Our target was a GAF domain-containing protein from saccharomyceta.

Target sequence: MVHADSSSFAAGVNKTAAYDQIIEQAEALFDGQRNWVCNTANAASLLWHAYHALPSPSNKVNWAGFYIADPSREHHLILGPFQGKVACQTIQFGKGVCGAAASSRATQLVPDVEKFAGHIACDGDSKSEIVVPIVAEDRVVAIIDIDCAVKNGFDEEDRAKLEKLAVVLASACDW

Starting minibinder sequence: VPPRLDPEDILIYAREVAEDFAEEYRRRHGSRTRSRRFQRELAAEVRRATFETFRVPIQDGRATEAEVEAAVRRAVAEQQ

The predicted pose of the binder on its target:
Amino acid sequence: MVHADSSSFAAGVNKTAAYDQIIEQAEALFDGQRNWVCNTANAASLLWHAYHALPSPSNKVNWAGFYIADPSREHHLILGPFQGKVACQTIQFGKGVCGAAASSRATQLVPDVEKFAGHIACDGDSKSEIVVPIVAEDRVVAIIDIDCAVKNGFDEEDRAKLEKLAVVLASACDW
Amino acid sequence: VPPRLDPEDILIYAREVAEDFAEEYRRRHGSRTRSRRFQRELAAEVRRATFETFRVPIQDGRATEAEVEAAVRRAVAEQQ
Repeated sequence: MVHADSSSFAAGVNKTAAYDQIIEQAEALFDGQRNWVCNTANAASLLWHAYHALPSPSNKVNWAGFYIADPSREHHLILGPFQGKVACQTIQFGKGVCGAAASSRATQLVPDVEKFAGHIACDGDSKSEIVVPIVAEDRVVAIIDIDCAVKNGFDEEDRAKLEKLAVVLASACDW
Repeated sequence: VPPRLDPEDILIYAREVAEDFAEEYRRRHGSRTRSRRFQRELAAEVRRATFETFRVPIQDGRATEAEVEAAVRRAVAEQQ
């Protein structure tokens, strides 16, 4: 069942509760739905509204969304569903924080993007970023990309919860 | 079963770090990419960034230090 209030988060919610709600709502929304466009679009909405219900620094998230493996070009990602301003349309493996996550198949938790080698500014005031690869069938099928307008926007709880969401998405979608 | 990383993926990353460093260095210092200073700074940055990015895969046994070191050396050599 799809419910418009699924992405509604209570004022004063803590980070753990917000993520638990994201995962619970995502699992419910994905049940019976295998389309990755639909599922990543809903996940982006859940993430966006969760962060903006949390206190600083999470309420300073200015982009939350996905890049998807580009079926037309090996070792490239293409822009998928997101919340935020217009972003880079393509990402090359190895380039920037997103490309590092794709190449290493490991989460990139970046407290200060200005200190990240090869950071790509895709038109925004991002100061920190977390990128989580979604791996299915022994390949990177997508990444979760979240930017924050202040430094140190993300911590190890963000990593752990987003990695859990990545596992849920990997299994819930036909990629 | 999480298989080992393809060494090519490590090289792709190391190569991008090296290219970005060389481009920024040229912007600041002109085309002095053959200097001893350039070579030292390039090698240090490529090594630092690549080992940091692949730290978890090494810890998880999906890559080895030797594989990462080889990618670093190859990427640095390509900038000479």

Every structure and binding outcome here came from prediction rather than measurement.

## Asp20 to Glu

With the starting binder as the baseline, we began with aspartate 20 to glutamate, and predicted affinity held about steady. Asp20, in the binder's first helix, had formed a salt bridge with target Lys95 and rested against target Gly118. The longer glutamate kept only the Gly118 contact, and binder Glu16 lost its own bridge to Lys95. Those charge pairs apparently counted for little, and the baseline stayed.

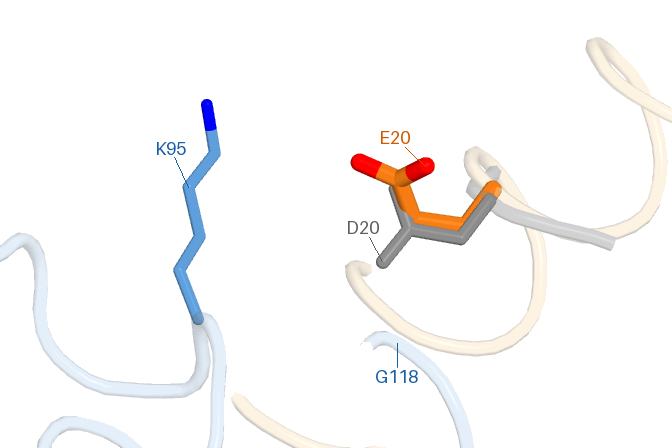
Aspartate 20 to glutamate, with the old side chain in gray, the new one in orange, and target Lys95 and Gly118 in blue. In every panel, a dashed line is a polar contact in that particular model; the text counts only contacts that most of the models share.

## Phe54 to Ser

After phenylalanine 54 to serine, predicted affinity was sharply reduced. From the binder's second helix, Phe54 had lain against target Ser103 and Ser104. With serine, the binder could not be placed reliably, probably because so small a side chain could not cover the same surface. Phe54 stayed.

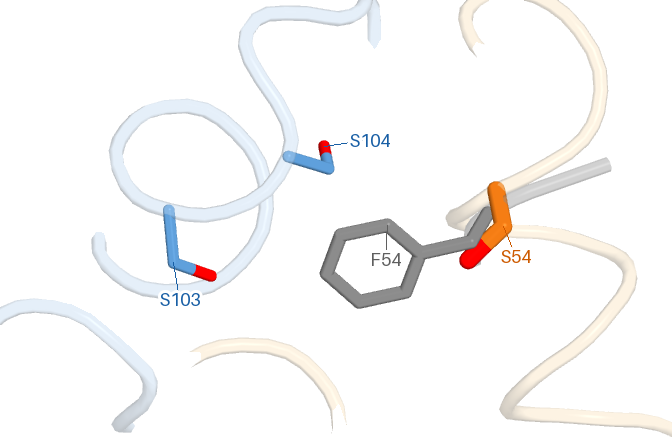
Phenylalanine 54 to serine, beside target Ser103 and Ser104.

## Ile12 to Gln

Carrying isoleucine 12 to glutamine, the design was predicted to bind more weakly than the baseline. Ile12, on the binder's first helix, had nestled against target His75 and Phe93. The variant gave no dependable complex, but a polar amide was plausibly a poorer partner for those rings. The swap was dropped.

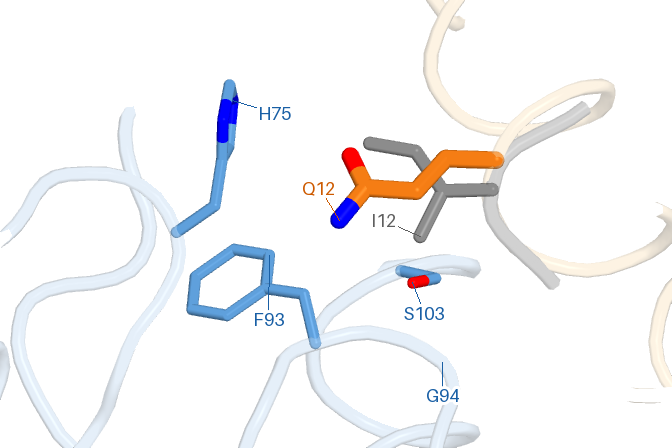
Isoleucine 12 to glutamine, with target His75, Phe93, Gly94 and Ser103.

## Ala49 to Val

When the binder carried alanine 49 to valine, its computed affinity fell steeply. Ala49, in the second helix, had only grazed target Ala117, and the valine design had no clear binding arrangement. So faint a contact did not explain the loss. Valine's branching may have crowded its surroundings or strained the helix, and alanine remained.

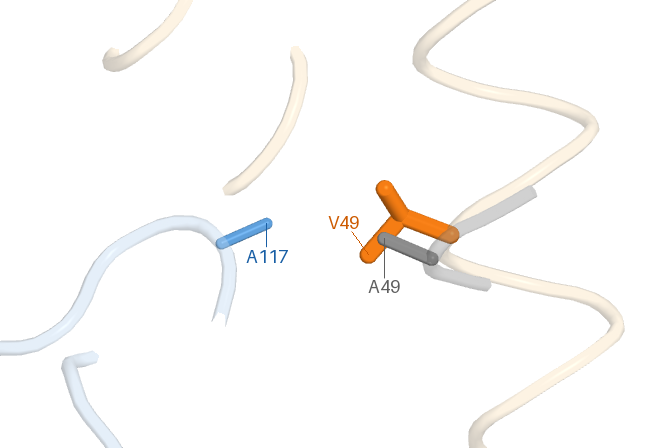
Alanine 49 to valine, near target Ala117.

## Arg62 to Trp

Modelled affinity after arginine 62 to tryptophan was reduced. From a binder loop, Arg62 had hydrogen-bonded to the backbone of target Arg105. With tryptophan, the binder's placement became uncertain. A rigid ring presumably could not offer that bond as readily as a long, flexible arginine, and the baseline stood.

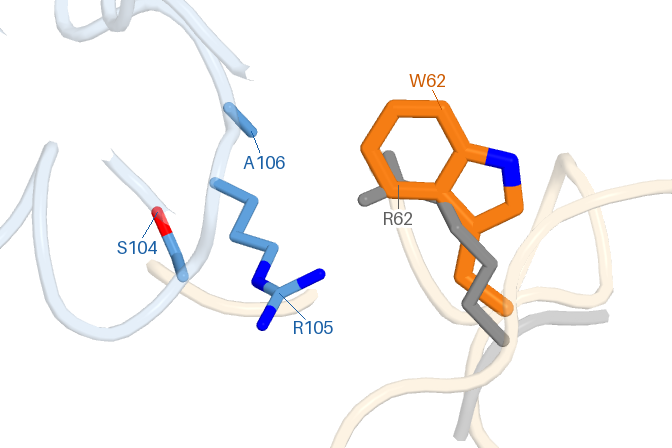
Arginine 62 to tryptophan, alongside target Ser104, Arg105 and Ala106.

## Ile12 to Asp

With isoleucine 12 to aspartate, the design was expected to be a far weaker binder than the baseline. No trustworthy complex emerged to show what replaced isoleucine's packing on target His75 and Phe93. Like glutamine, aspartate put a polar group at a ring-lined patch, and burying a full charge probably cost even more. Ile12 stayed.

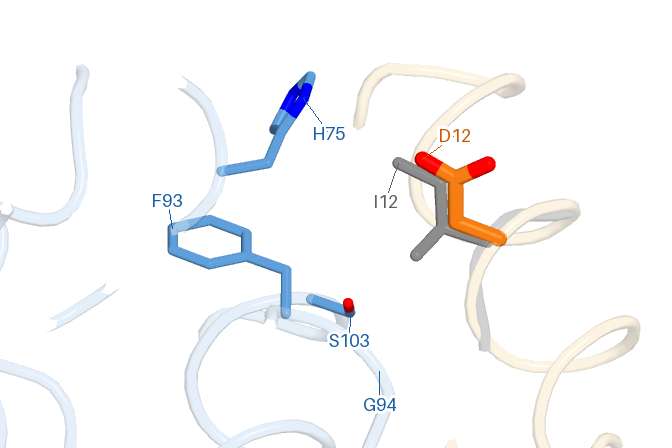
Isoleucine 12 to aspartate, laid onto the earlier design's pose, with target His75, Phe93, Gly94 and Ser103.

## Glu16 to Ala

When the binder carried glutamate 16 to alanine, its predicted affinity rose greatly. Glu16, in the first helix, had lain over target Gly94 and Lys95, with a hydrogen bond to Gln92 and a salt bridge to Lys95. Alanine gave up both polar bonds but kept the packing, while binder Glu19 picked up a bridge to Lys95.

A small, helix-friendly side chain may have fitted this target loop better, leaving the charge pairing to a neighbour. This design became the baseline, and Ala16 was carried forward.

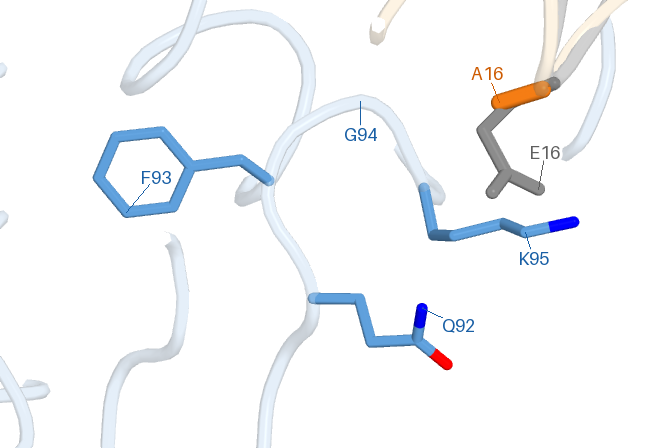
Glutamate 16 to alanine, with target Gln92, Phe93, Gly94 and Lys95.

## Ile12 to Gln, alongside Ala16

On this baseline, computed affinity after isoleucine 12 to glutamine was greatly reduced. Binder Ile12 had still leaned on target His75 and Phe93, and glutamine again left the complex unresolved. Ala16 apparently had not removed the need for nonpolar packing one turn away, so the swap was set aside.

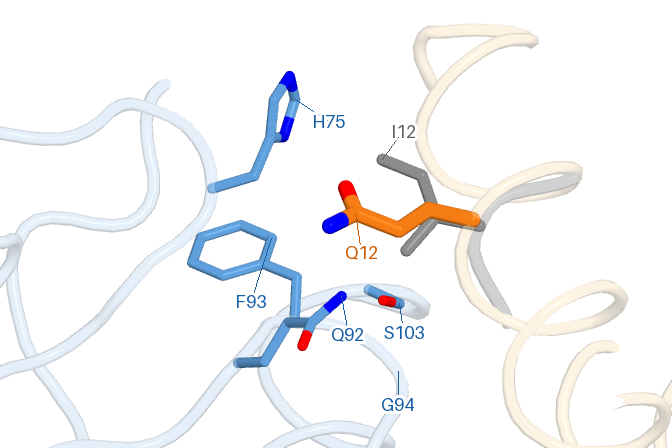
Isoleucine 12 to glutamine, among target His75, Gln92, Phe93, Gly94 and Ser103.

## Ala16 to Asp

Carrying alanine 16 to aspartate, the design was predicted to bind far more weakly than the baseline. Alanine had sat against target Gly94 and Lys95, whereas aspartate yielded no reliable placement. You might expect an acid to suit the lysine, yet both acids fared much worse than alanine here. Perhaps a carboxylate this close to the loop had to shed too much water. Ala16 remained.

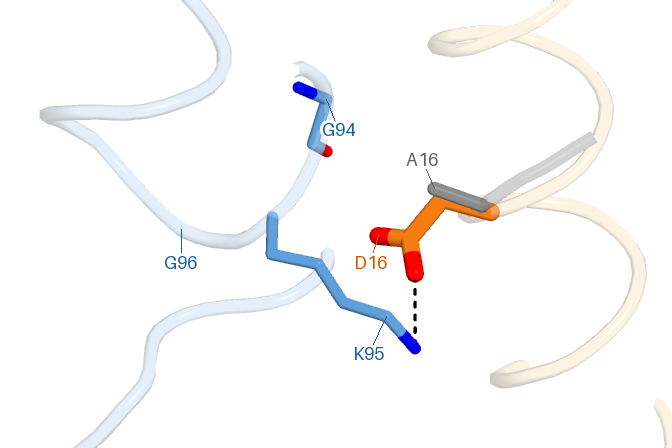
Alanine 16 to aspartate, beside target Gly94, Lys95 and Gly96.

## Asp9 to Gln

When the binder took on aspartate 9 to glutamine, its modelled affinity fell a long way. Asp9, in the first helix, had touched target Ser103, and glutamine traded that contact for a hydrogen bond to target His75. The new bond may not have repaid the loss at Ser103, though the contacts alone did not explain so large a drop. The baseline stood.

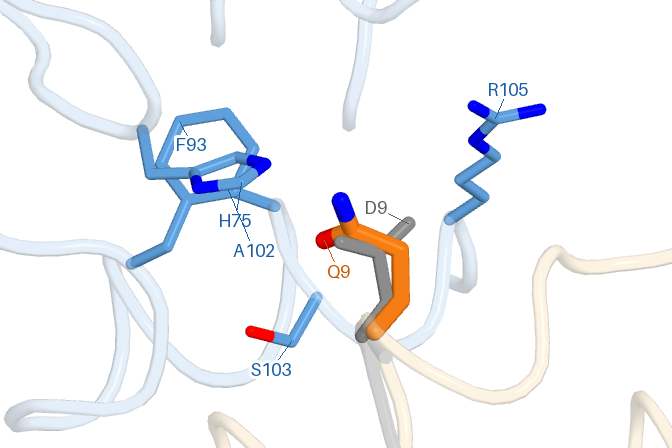
Aspartate 9 to glutamine, with target His75, Phe93, Ala102, Ser103 and Arg105.

## Asp20 to Ser

Predicted affinity after aspartate 20 to serine was essentially unchanged. This first-helix position lost its salt bridge to target Lys95, and serine merely brushed target Gly118. Once again that bridge looked dispensable, but with nothing gained, the swap was not kept.

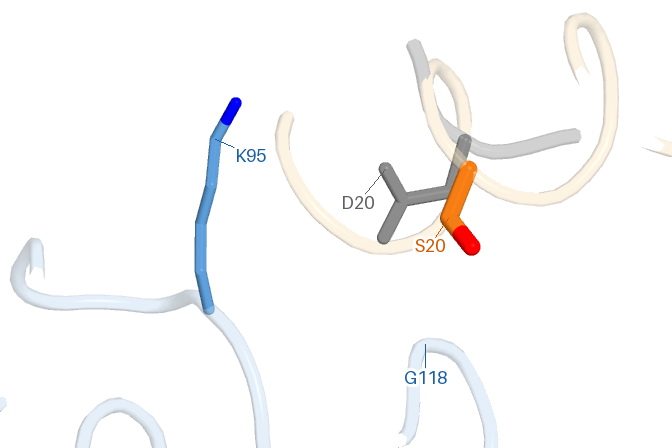
Aspartate 20 to serine, near target Lys95 and Gly118.

## Asp9 to Tyr

Carrying aspartate 9 to tyrosine, the design was expected to bind about as well as the baseline. Tyrosine kept aspartate's contact with target Ser103 and also reached target His75 and Phe93. The broader packing brought no clear benefit, perhaps because accommodating the polar hydroxyl offset it. The baseline did not change.

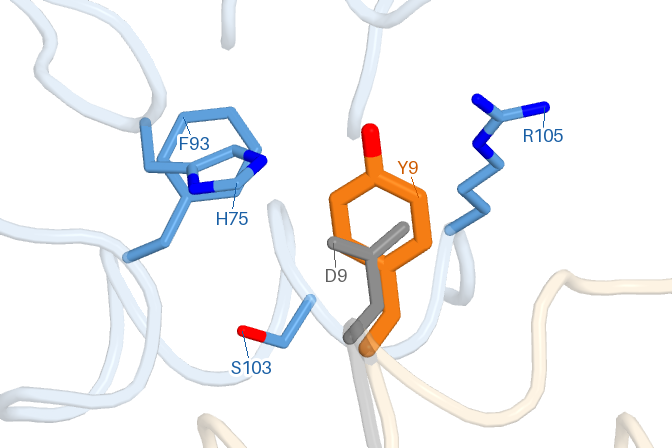
Aspartate 9 to tyrosine, with target His75, Phe93, Ser103 and Arg105.

## Asp20 to Gln

When the binder carried aspartate 20 to glutamine, its computed affinity held roughly level. Glutamine rested on target Gly118 instead of pairing with target Lys95, and binder Glu19 lost its bridge to that lysine too. As with glutamate and serine, the position seemed tolerant of different polar side chains. Asp20 stayed.

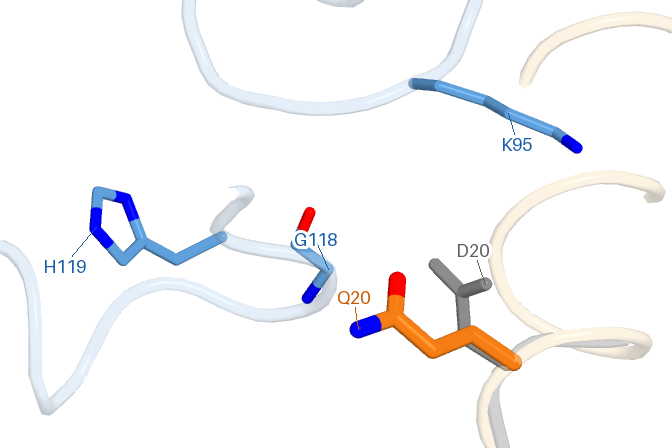
Aspartate 20 to glutamine, beside target Lys95, Gly118 and His119.

## Asp9 to Phe

Predicted affinity after aspartate 9 to phenylalanine improved. Where aspartate had met only target Ser103, the ring also lay against target His75 and Phe93. Elsewhere, binder Val56 gained a contact with target Ala106.

Notice that tyrosine had reached the same residues from position 9, and it differs only by a hydroxyl. Together with glutamine's poor showing, that suggested the patch rewarded a wholly nonpolar ring. Phe9 joined Ala16 in the baseline.

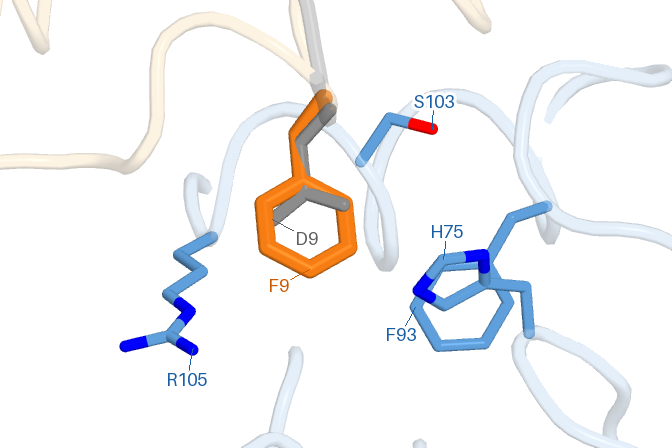
Aspartate 9 to phenylalanine, with target His75, Phe93, Ser103 and Arg105.

## Thr53 to Val

Carrying threonine 53 to valine, the design was predicted to be a stronger binder than the baseline. Thr53, in the binder's second helix, had only skimmed target Ala100, Ser104 and Gln108, whereas valine settled against target Ala100 and Phe116. Meanwhile, binder Val56 lost touch with target Ala106, and binder Pro57 with target Ser104.

Valine has nearly threonine's shape, with a methyl in place of the hydroxyl, and the better nonpolar match probably outweighed those losses. The swap was kept.

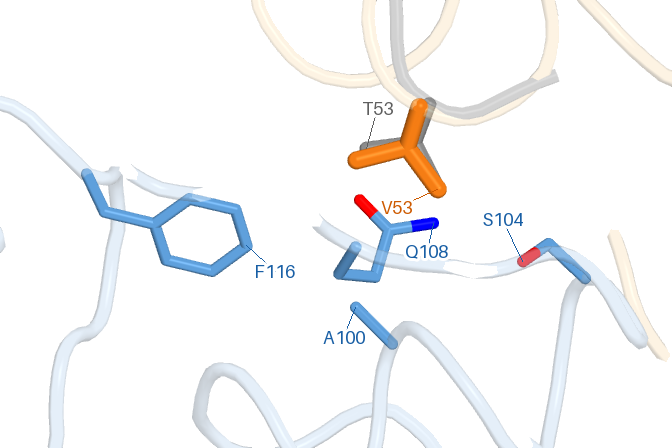
Threonine 53 to valine, among target Ala100, Ser104, Gln108 and Phe116.

## What this target wanted from a binder

The best design of the series combined Phe9, Ala16 and Val53. Its interface was modelled with confidence, and it was predicted to bind far better than the starting binder.

Its sequence: VPPRLDPEFILIYARAVAEDFAEEYRRRHGSRTRSRRFQRELAAEVRRATFEVFRVPIQDGRATEAEVEAAVRRAVAEQQ

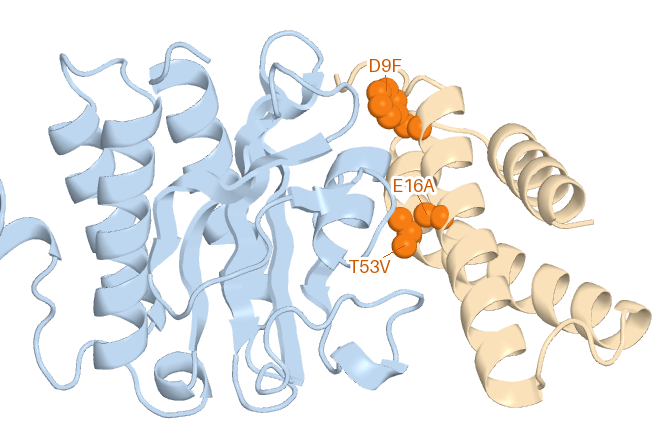
The whole final complex, with the target in pale blue, the binder in pale orange, and the changed side chains Phe9, Ala16 and Val53 as orange spheres.

The predictions favored nonpolar side chains sized to their sites. On the binder's first helix, that meant phenylalanine at 9 and isoleucine at 12 against target His75 and Phe93, and a small alanine at 16 against target Gly94 and Lys95. On the second helix, it meant valine at 53 against target Ala100 and Phe116, and phenylalanine at 54 over target Ser103 and Ser104.

Among the polar contacts, they favored keeping binder Arg62, which in the best design hydrogen-bonded to the backbone of target Ser104 and Arg105. Salt bridges to target Lys95 seemed to matter much less, and binder position 20 accepted every polar residue tried. Binder Leu5, Tyr13, Glu19 and Pro57 also met the target, but their preferences went untested.

The predictions argued against giving the binder glutamine at 9, glutamine or aspartate at 12, an acid at 16, valine at 49, serine at 54 or tryptophan at 62. Along the helices, they generally favored close nonpolar packing over an extra hydrogen bond or charge pair.